User: The target is microsporidian ribosomal protein L35Ae: MQEALQNTTIPAVFVSHKRGLDVIHPERALLRINNVNNKETASKYIKNAVLFIYTNKKGETIYNNGVITRVHGNKGVVRAKFERNLCPKAIGQVVLVKLYKLENCQL
The starting binder is an antibody Fv: VH: QVQLQQSGPELVKPGASVKISCKASGYTITDHDLSWVKQRPGEGPEWIGRIDLEDDEISSTGKFKDKATLTADKSSNTAYIHLSSLTSEDSAVYFCARNGNEDEFDYWGQGTTLTVSS VL: DIQMTQSPASLSASVGEAVTITCRLSENVDGHLAWYQQKQGKSPQLLVYRASNLAEGVPSRFSGSGSGTQFSLKINSLQPEDFGTYYCQHHDNFPFTFGGGTKLEIK

In silico complex, binder last:
Amino acid sequence: MQEALQNTTIPAVFVSHKRGLDVIHPERALLRINNVNNKETASKYIKNAVLFIYTNKKGETIYNNGVITRVHGNKGVVRAKFERNLCPKAIGQVVLVKLYKLENCQL
Amino acid sequence: QVQLQQSGPELVKPGASVKISCKASGYTITDHDLSWVKQRPGEGPEWIGRIDLEDDEISSTGKFKDKATLTADKSSNTAYIHLSSLTSEDSAVYFCARNGNEDEFDYWGQGTTLTVSS
Amino acid sequence: DIQMTQSPASLSASVGEAVTITCRLSENVDGHLAWYQQKQGKSPQLLVYRASNLAEGVPSRFSGSGSGTQFSLKINSLQPEDFGTYYCQHHDNFPFTFGGGTKLEIK
């Protein structure tokens, strides 16, 4: 499973939550995908599935699914929506970008 | 099918204000910015600005910052442009347009003709 | 602001001919150059984005090319419905600007 995910995903970093109008939007995450530095390349990942895997305080492995919804700016950052909001402590941690798209997905 | 439906033509006097609407349908409106474009008769289009429908962030040219105010009502899927202190130079067709994934304008409203006449 | 110069300003051609319209920019836009067709009294319609990609539903007789600061739109075998005004527009980063237009008329 771990090796299969490494072969079928691209690493990204959770950079921050989306902000606007003095409000943090915790269901909106900004991701930086490895080697994606412009909006042309970033736009190719729109609708790709994403996955954040973490271990909770009970030691259970949690699989938090999401989707890339749009490009953010022109330097390659993307916006993603997750089923569970990412904790601010997860900033800097790896998000896995899957090589397939969630057609007509609206999380 | 993506649709942008604008409000009808406006005839107003100099010094007045007007609010033009653009109702979006057929897509998730927070996934795309919405832009406004001015076109005077016989001239090319001129980009006014855009609103980010996810967080209401606005980007506009300096020429229009004191002339045009961009807003949205996400509950009705409707964006607005408010034009103030109207002069004859503001007479134009105003379009809303959806920003595609790379900011190309892939869908356009039908346009709203504004006539400022004394 | 990126200044955009279209040429020619107007053009007469017959059905079945090929025509080329050019757009020169004051700065490089990383290939983010779009072309629109506008018929009198109508809204513009996207033909090409990112220099050479045809928008959905656009006939293959339209093609875009170019790089750096010079771009072209070519229409092979003109049809009666192709007459109108054509605009280039950069879609790199704010502010977006349009060319002055090329009016294509029937000869």
What is the site like?

Advisor: It is largely basic. Target Lys18, Arg28, Lys39, Arg70 and Arg79 form salt bridges with acidic heavy-chain residues, while target Glu40 pairs with light-chain Arg50. Numbering is sequential along each chain. All structures and outcomes here are computed, not measured.

User: The first trial changes heavy-chain aspartate 31 to leucine and asparagine 101 to aspartate, and light-chain arginine 50 to threonine and aspartate 92 to asparagine. Respectively, these graze target Thr69 and Arg70, contact Ile46, pair with Glu40 and hydrogen-bond to Lys39. My colleague expects poorer binding. Is that so?

Advisor: Yes, predicted binding is far poorer, with no reliable pose. Losing the Glu40 salt bridge and placing a charge beside hydrophobic Ile46 may both contribute.

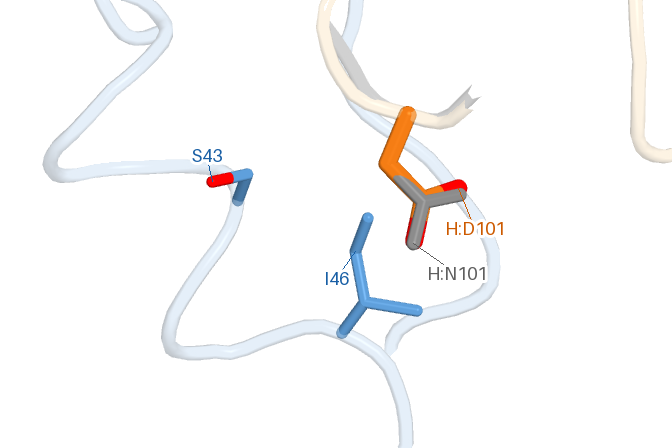
Heavy-chain asparagine 101 to aspartate, overlaid on the earlier pose near target Ser43 and Ile46, with the old side chain gray, the new orange and target residues blue. These views use one predicted model apiece and draw its polar contacts as dashes; the text follows the consensus of the predictions, so the two can differ.

User: Heavy-chain Glu102 hydrogen-bonds to target Ser43 and, through its backbone, Lys39. Would you expect glutamate 102 to aspartate, with light-chain arginine 50 to histidine, to destabilise the complex?

Advisor: Yes, it is predicted to be far less stable, and its arrangement becomes uncertain. The shorter side chains may fall short of target Ser43 and Glu40.

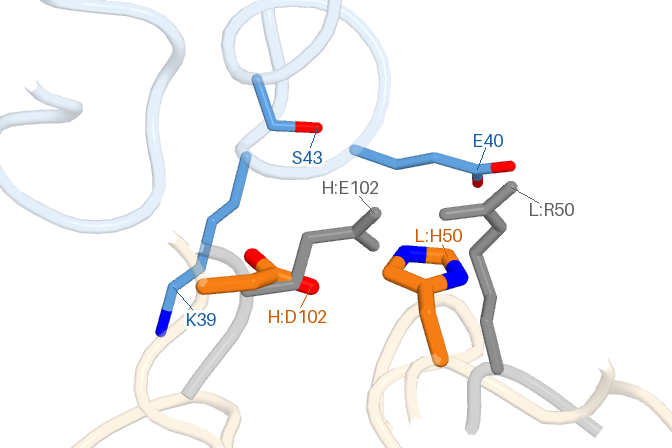
Heavy-chain glutamate 102 to aspartate and light-chain arginine 50 to histidine, with target Lys39, Glu40 and Ser43.

User: Heavy-chain Asp33 pairs with target Arg70, and heavy-chain Asp103 with target Lys39. Explain what aspartate 33 to glutamate and aspartate 103 to asparagine do.

Advisor: They impair predicted binding. Glu33 keeps its salt bridge, but neutral Asn103 only brushes Lys39. That lost charge pair is the likelier cause, despite added contacts with target Arg70 and Asn74.

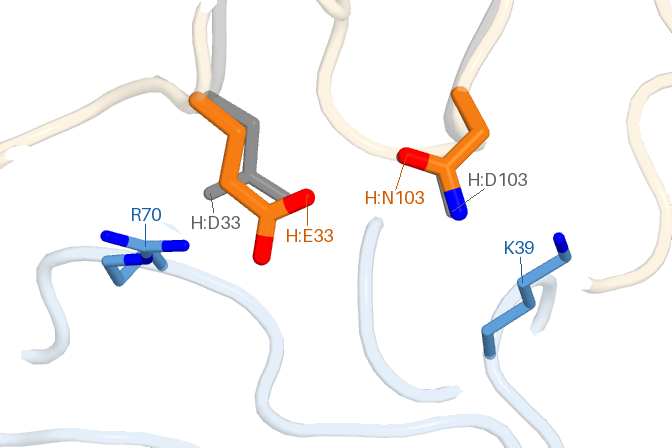
Heavy-chain aspartate 33 to glutamate and aspartate 103 to asparagine, with target Lys39 and Arg70.

User: Heavy-chain Ile29 has no lasting target contact, unlike Glu102 at target Lys39 and Ser43. Does isoleucine 29 to valine, with glutamate 102 to threonine, help or hurt?

Advisor: It helps in the predictions, becoming the best design so far. Thr102 gives up Ser43 but keeps the backbone bond and packs against Lys39, while light-chain Asn93 now hydrogen-bonds to target Asn74. A compact, neutral residue may suit this spot near acidic Glu40, though Val29 could contribute indirectly.

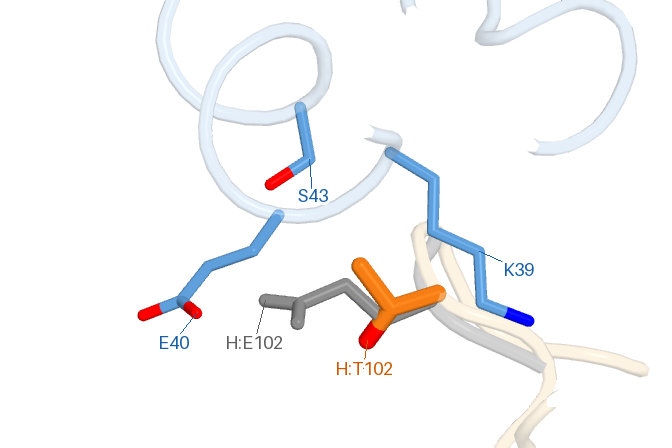
Heavy-chain glutamate 102 to threonine, with target Lys39, Glu40 and Ser43.

User: Heavy-chain Glu54 bridges target Arg28 and Arg79, and the light-chain His91 backbone bonds to target Lys39. After glutamate 54 to asparagine and histidine 91 to aspartate, does the binder attach better?

Advisor: No, it is predicted to attach far less well, without a dependable pose. Asparagine cannot form salt bridges with those arginines, which may explain it.

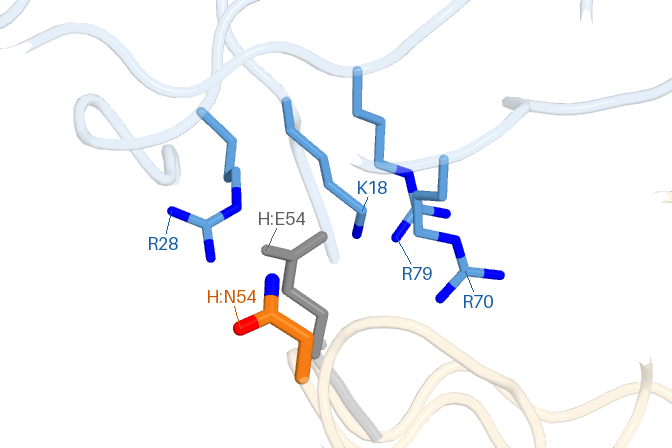
Heavy-chain glutamate 54 to asparagine, overlaid on the earlier pose near target Arg28 and Arg79.

User: Next come heavy-chain threonine 102 to glutamate and phenylalanine 105 to leucine, plus light-chain histidine 32 to phenylalanine and asparagine 93 to threonine. Thr102 and His32 touch target Lys39, Asn93 bonds to target Asn74, and Phe105 makes no regular contact. Is my colleague right to expect weaker binding than the best design so far?

Advisor: Yes, computed binding is far weaker and no clear pose emerges. Packing around Lys39 may suffer, but the four substitutions cannot be separated.

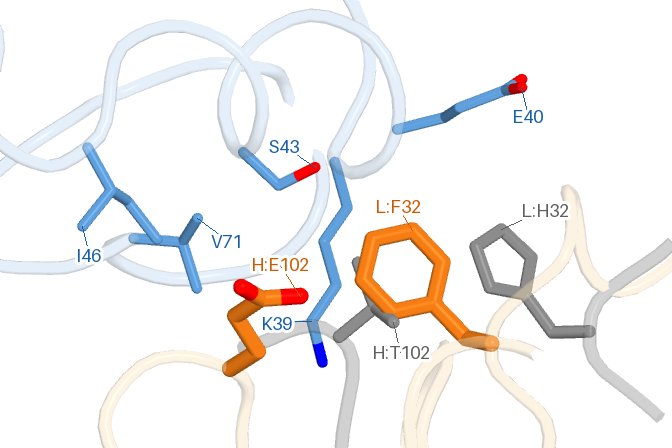
Heavy-chain threonine 102 to glutamate and light-chain histidine 32 to phenylalanine, with target Lys39, Glu40 and Ser43.

User: Light-chain Asp30 has no steady target contact, while His32 rests on target Lys39. Would aspartate 30 to asparagine and histidine 32 to phenylalanine destabilise the complex?

Advisor: Yes, severely, according to the predictions, which cannot place the binder confidently. Phenylalanine's wholly nonpolar ring may suit this polar spot poorly, and losing a negative charge could also matter.

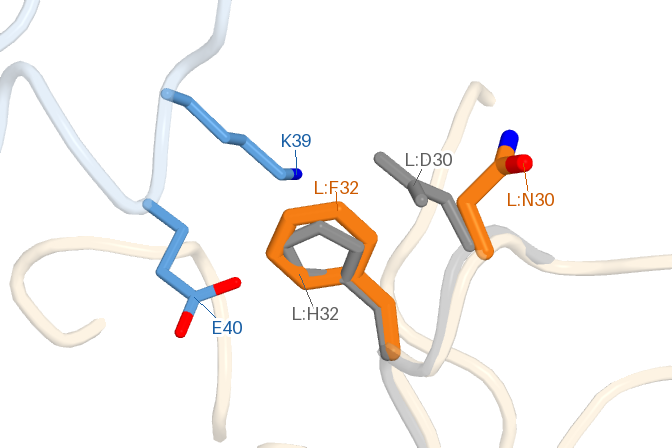
Light-chain histidine 32 to phenylalanine and aspartate 30 to asparagine, overlaid on the earlier pose near target Lys39 and Glu40.

User: Explain the effect of heavy-chain threonine 102 to tryptophan and light-chain histidine 32 to aspartate, both at positions touching target Lys39.

Advisor: They greatly impair predicted binding, leaving the pose unresolved. Tryptophan may be too bulky, and aspartate may be repelled by target Glu40.

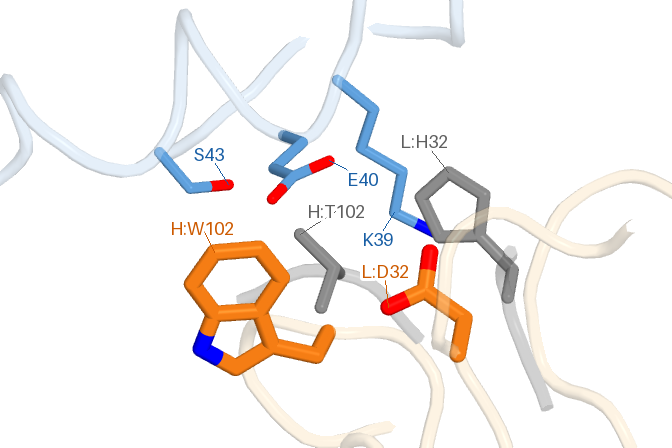
Heavy-chain threonine 102 to tryptophan and light-chain histidine 32 to aspartate, with target Lys39, Glu40 and Ser43.

User: Does light-chain histidine 32 to tyrosine, with asparagine 93 to lysine, help or hurt? The old residues contact target Lys39 and Asn74, respectively.

Advisor: It is predicted to help, and becomes the best design so far. Tyr32 packs against target Lys39 and Glu40 and hydrogen-bonds to the Glu40 backbone. Lys93 sits near like-charged target Lys75, so tyrosine's ring and hydroxyl seem the likelier source of the gain.

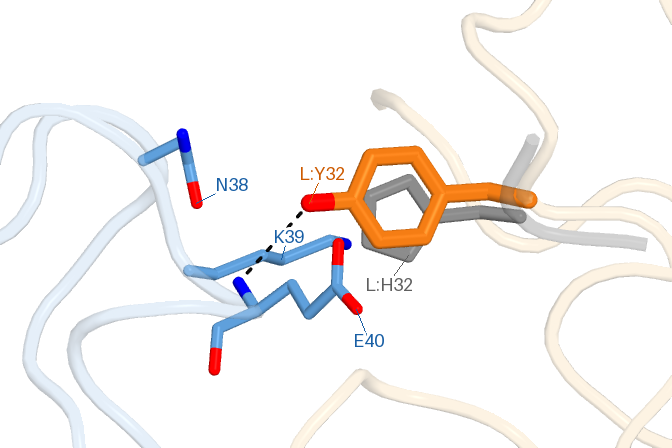
Light-chain histidine 32 to tyrosine, with target Asn38, Lys39 and Glu40.

User: Light-chain Asp92 bonds through its backbone to target Lys39, and Pro95 has no stable contact. After aspartate 92 to tyrosine and proline 95 to arginine, does the binder attach better?

Advisor: No, modelled attachment is far weaker. Neither new residue holds a target contact, and light-chain His91 also loses its bond to Lys39. The loop probably changes shape, perhaps because proline no longer constrains it.

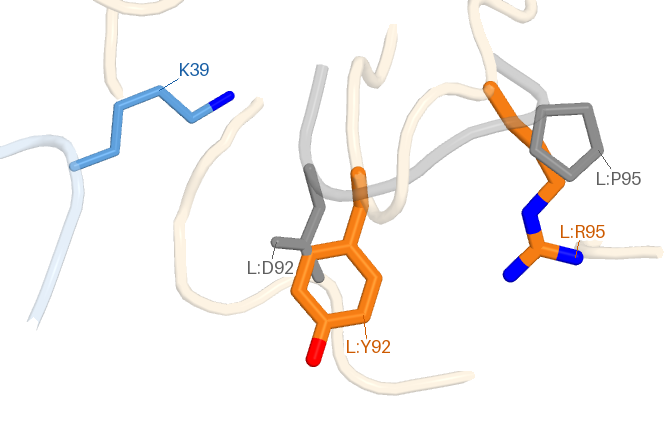
Light-chain aspartate 92 to tyrosine and proline 95 to arginine, with target Lys39.

User: Heavy-chain Asp31 grazes target Thr69 and Arg70, while Asp55 pairs with target Lys18 and touches Gly20 and His25. My colleague thinks aspartate 31 to tyrosine with aspartate 55 to glutamate weakens binding. Is that true?

Advisor: No, predicted binding is comparable, and neither substitution is kept. Tyr31 packs on Thr69. Glu55 lies against Lys18, hydrogen-bonds to target His72 and pairs with Arg79 instead, so one salt bridge may simply replace another.

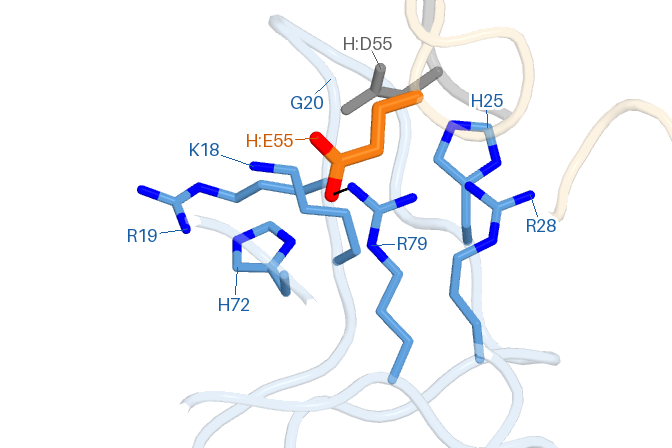
Heavy-chain aspartate 55 to glutamate, with target Lys18, His72 and Arg79.

User: Take heavy-chain aspartate 31 to tyrosine, histidine 32 to tryptophan and asparagine 101 to histidine, plus light-chain arginine 50 to tyrosine. The first two skim target Arg70, Asn101 touches Ile46, and Arg50 pairs with Glu40. Would you expect a destabilised complex?

Advisor: No, it is predicted to be stabilised, making this the best design so far. Tyr31 and Trp32 both reach target Leu107, and Tyr31 also covers Thr69. His101 keeps the Ile46 contact, and Tyr50 packs on Glu40 without a salt bridge. Burying hydrophobic Leu107 plausibly helps, though no substitution is isolated.

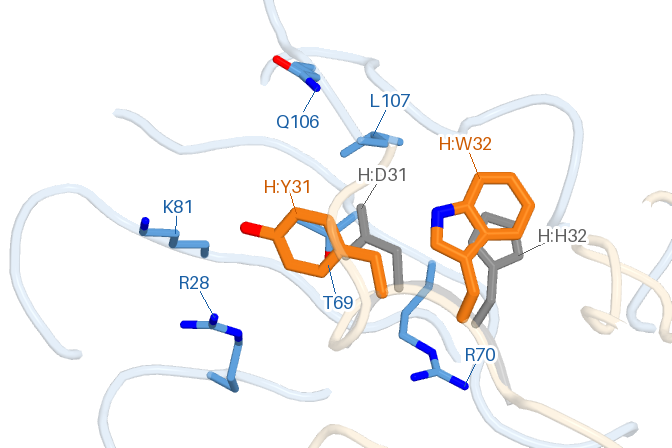
Heavy-chain aspartate 31 to tyrosine and histidine 32 to tryptophan, with target Thr69, Arg70 and Leu107.

User: Explain what heavy-chain glutamate 54 to serine and threonine 102 to lysine do. Glu54 holds target Arg28 and Arg79, and Thr102 holds Lys39.

Advisor: They sharply impair computed binding, and no trustworthy pose remains. Removing an acid and adding a base probably both work against this positively charged surface.

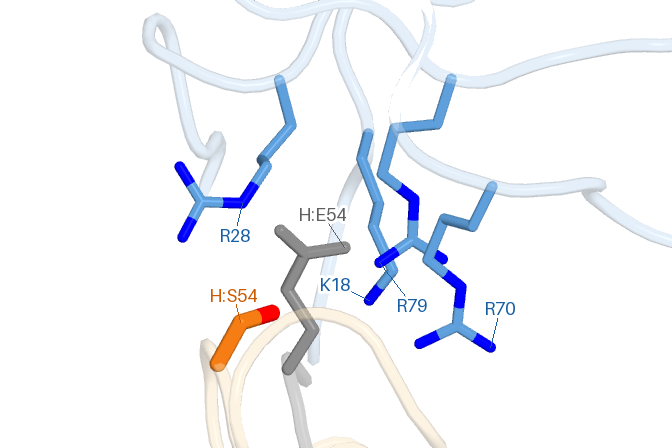
Heavy-chain glutamate 54 to serine, with target Arg28 and Arg79.

User: Do heavy-chain tyrosine 31 to aspartate and histidine 101 to tyrosine, with light-chain tyrosine 50 to arginine and lysine 93 to threonine, help or hurt? Respectively, these adjoin target Thr69 and Leu107, Ile46, Glu40 and Lys75.

Advisor: They hurt predicted binding badly, with no settled pose. Asp31 and Arg50 both occur in earlier well-defined complexes, so Tyr101, Thr93 or the combination may be responsible.

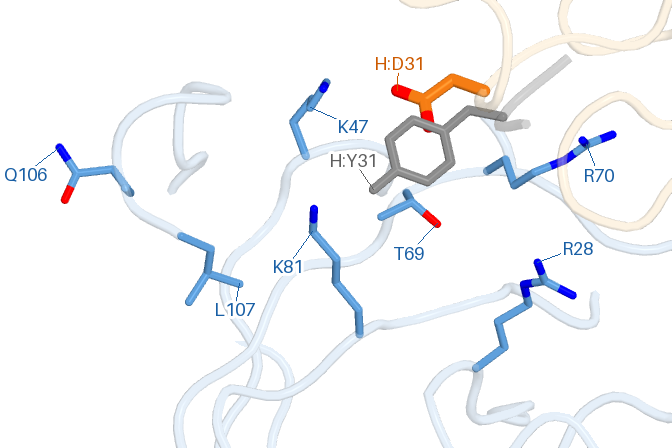
Heavy-chain tyrosine 31 to aspartate, with target Thr69, Arg70 and Leu107.

User: Heavy-chain Tyr31 covers target Thr69 and Leu107, while Asp56 just brushes target Leu21. After tyrosine 31 to arginine and aspartate 56 to tryptophan, does the binder attach better?

Advisor: No, it is expected to attach less well. Trp56 packs on Leu21, but Arg31 keeps only Thr69, and light-chain Tyr32 loses a hydrogen bond to the target Lys39 backbone. Lost Leu107 packing and extra positive charge probably outweigh the new contact.

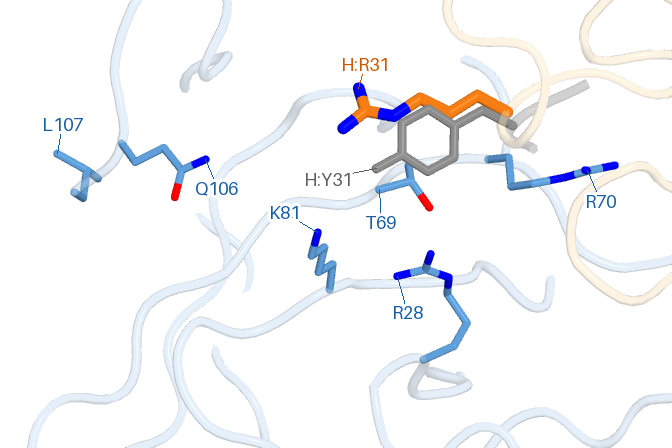
Heavy-chain tyrosine 31 to arginine, with target Thr69, Arg70 and Leu107.

User: Heavy-chain Thr102 contacts target Lys39, and light-chain Tyr32 bonds to the backbone of Lys39 and Glu40. My colleague expects poorer binding from threonine 102 to glutamate with tyrosine 32 to phenylalanine. Do you agree?

Advisor: Yes, it is far poorer in the predictions, and the pose is uncertain. Phenylalanine lacks the hydroxyl for those bonds, a plausible cause, although Glu102 may share responsibility.

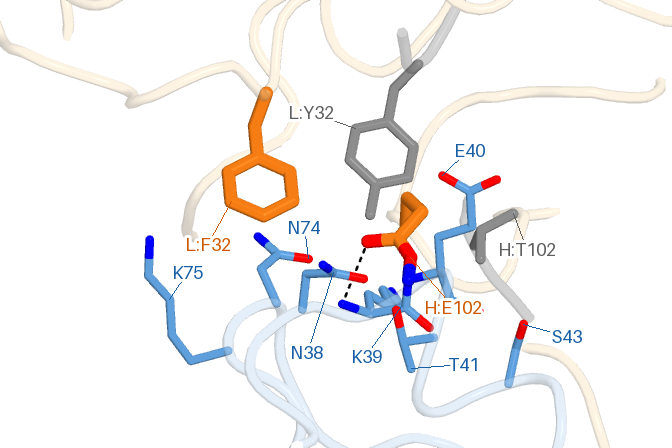
Heavy-chain threonine 102 to glutamate and light-chain tyrosine 32 to phenylalanine, with target Lys39, Glu40 and Ser43.

User: Would heavy-chain glutamate 54 to histidine, with light-chain tyrosine 32 to phenylalanine, destabilise the complex? The old residues hold target Arg28 and Arg79, and Lys39 and Glu40, respectively.

Advisor: Yes, the predicted loss is large, with no convincing pose. Polar anchors on both chains probably go together.

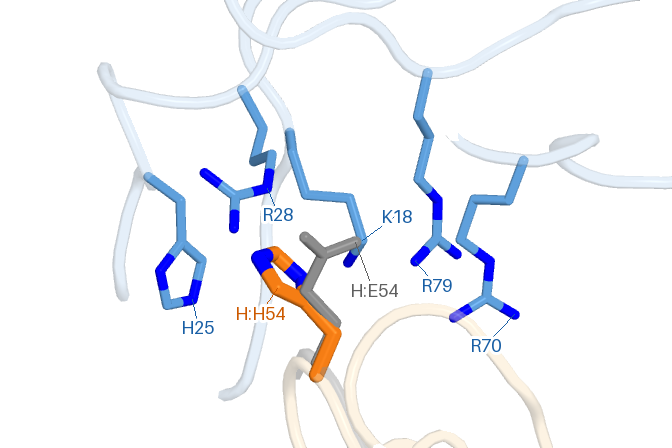
Heavy-chain glutamate 54 to histidine, overlaid on the earlier pose near target Arg28 and Arg79.

User: Which design is best overall?

Advisor: It carries heavy-chain Val29, Tyr31, Trp32, His101 and Thr102 with light-chain Tyr32, Tyr50 and Lys93. Its interface is confidently modelled, and it is predicted to bind far better than the start.
Its sequence is: VH: QVQLQQSGPELVKPGASVKISCKASGYTVTYWDLSWVKQRPGEGPEWIGRIDLEDDEISSTGKFKDKATLTADKSSNTAYIHLSSLTSEDSAVYFCARNGHTDEFDYWGQGTTLTVSS VL: DIQMTQSPASLSASVGEAVTITCRLSENVDGYLAWYQQKQGKSPQLLVYYASNLAEGVPSRFSGSGSGTQFSLKINSLQPEDFGTYYCQHHDKFPFTFGGGTKLEIK

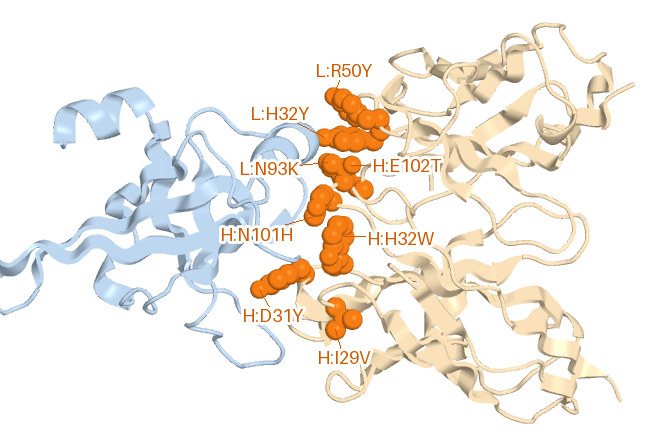
The final complex, with the target pale blue, the binder pale orange and side chains that differ from the start as orange spheres.

User: What does this target want from a binder?

Advisor: The predictions favor acids at heavy-chain 33, 52, 54, 55 and 103, facing target Lys18, Arg28, Lys39, Arg70 and Arg79. Around target Lys39 and Glu40, they favor compact heavy-chain Thr102, hydrogen-bonding light-chain Tyr32 and the backbone bonds from light-chain 91 and 92. They also favor aromatic rings at heavy-chain 31 and 32 over target Leu107, accompanied by heavy-chain His101 on Ile46 and light-chain Tyr50 on Glu40.

They disfavor neutralising heavy-chain 54 or 103, placing bulky or charged residues at heavy-chain 102, using phenylalanine at light-chain 32 and disturbing the light-chain 91–95 loop. Every trial combines substitutions, so these preferences remain inferences.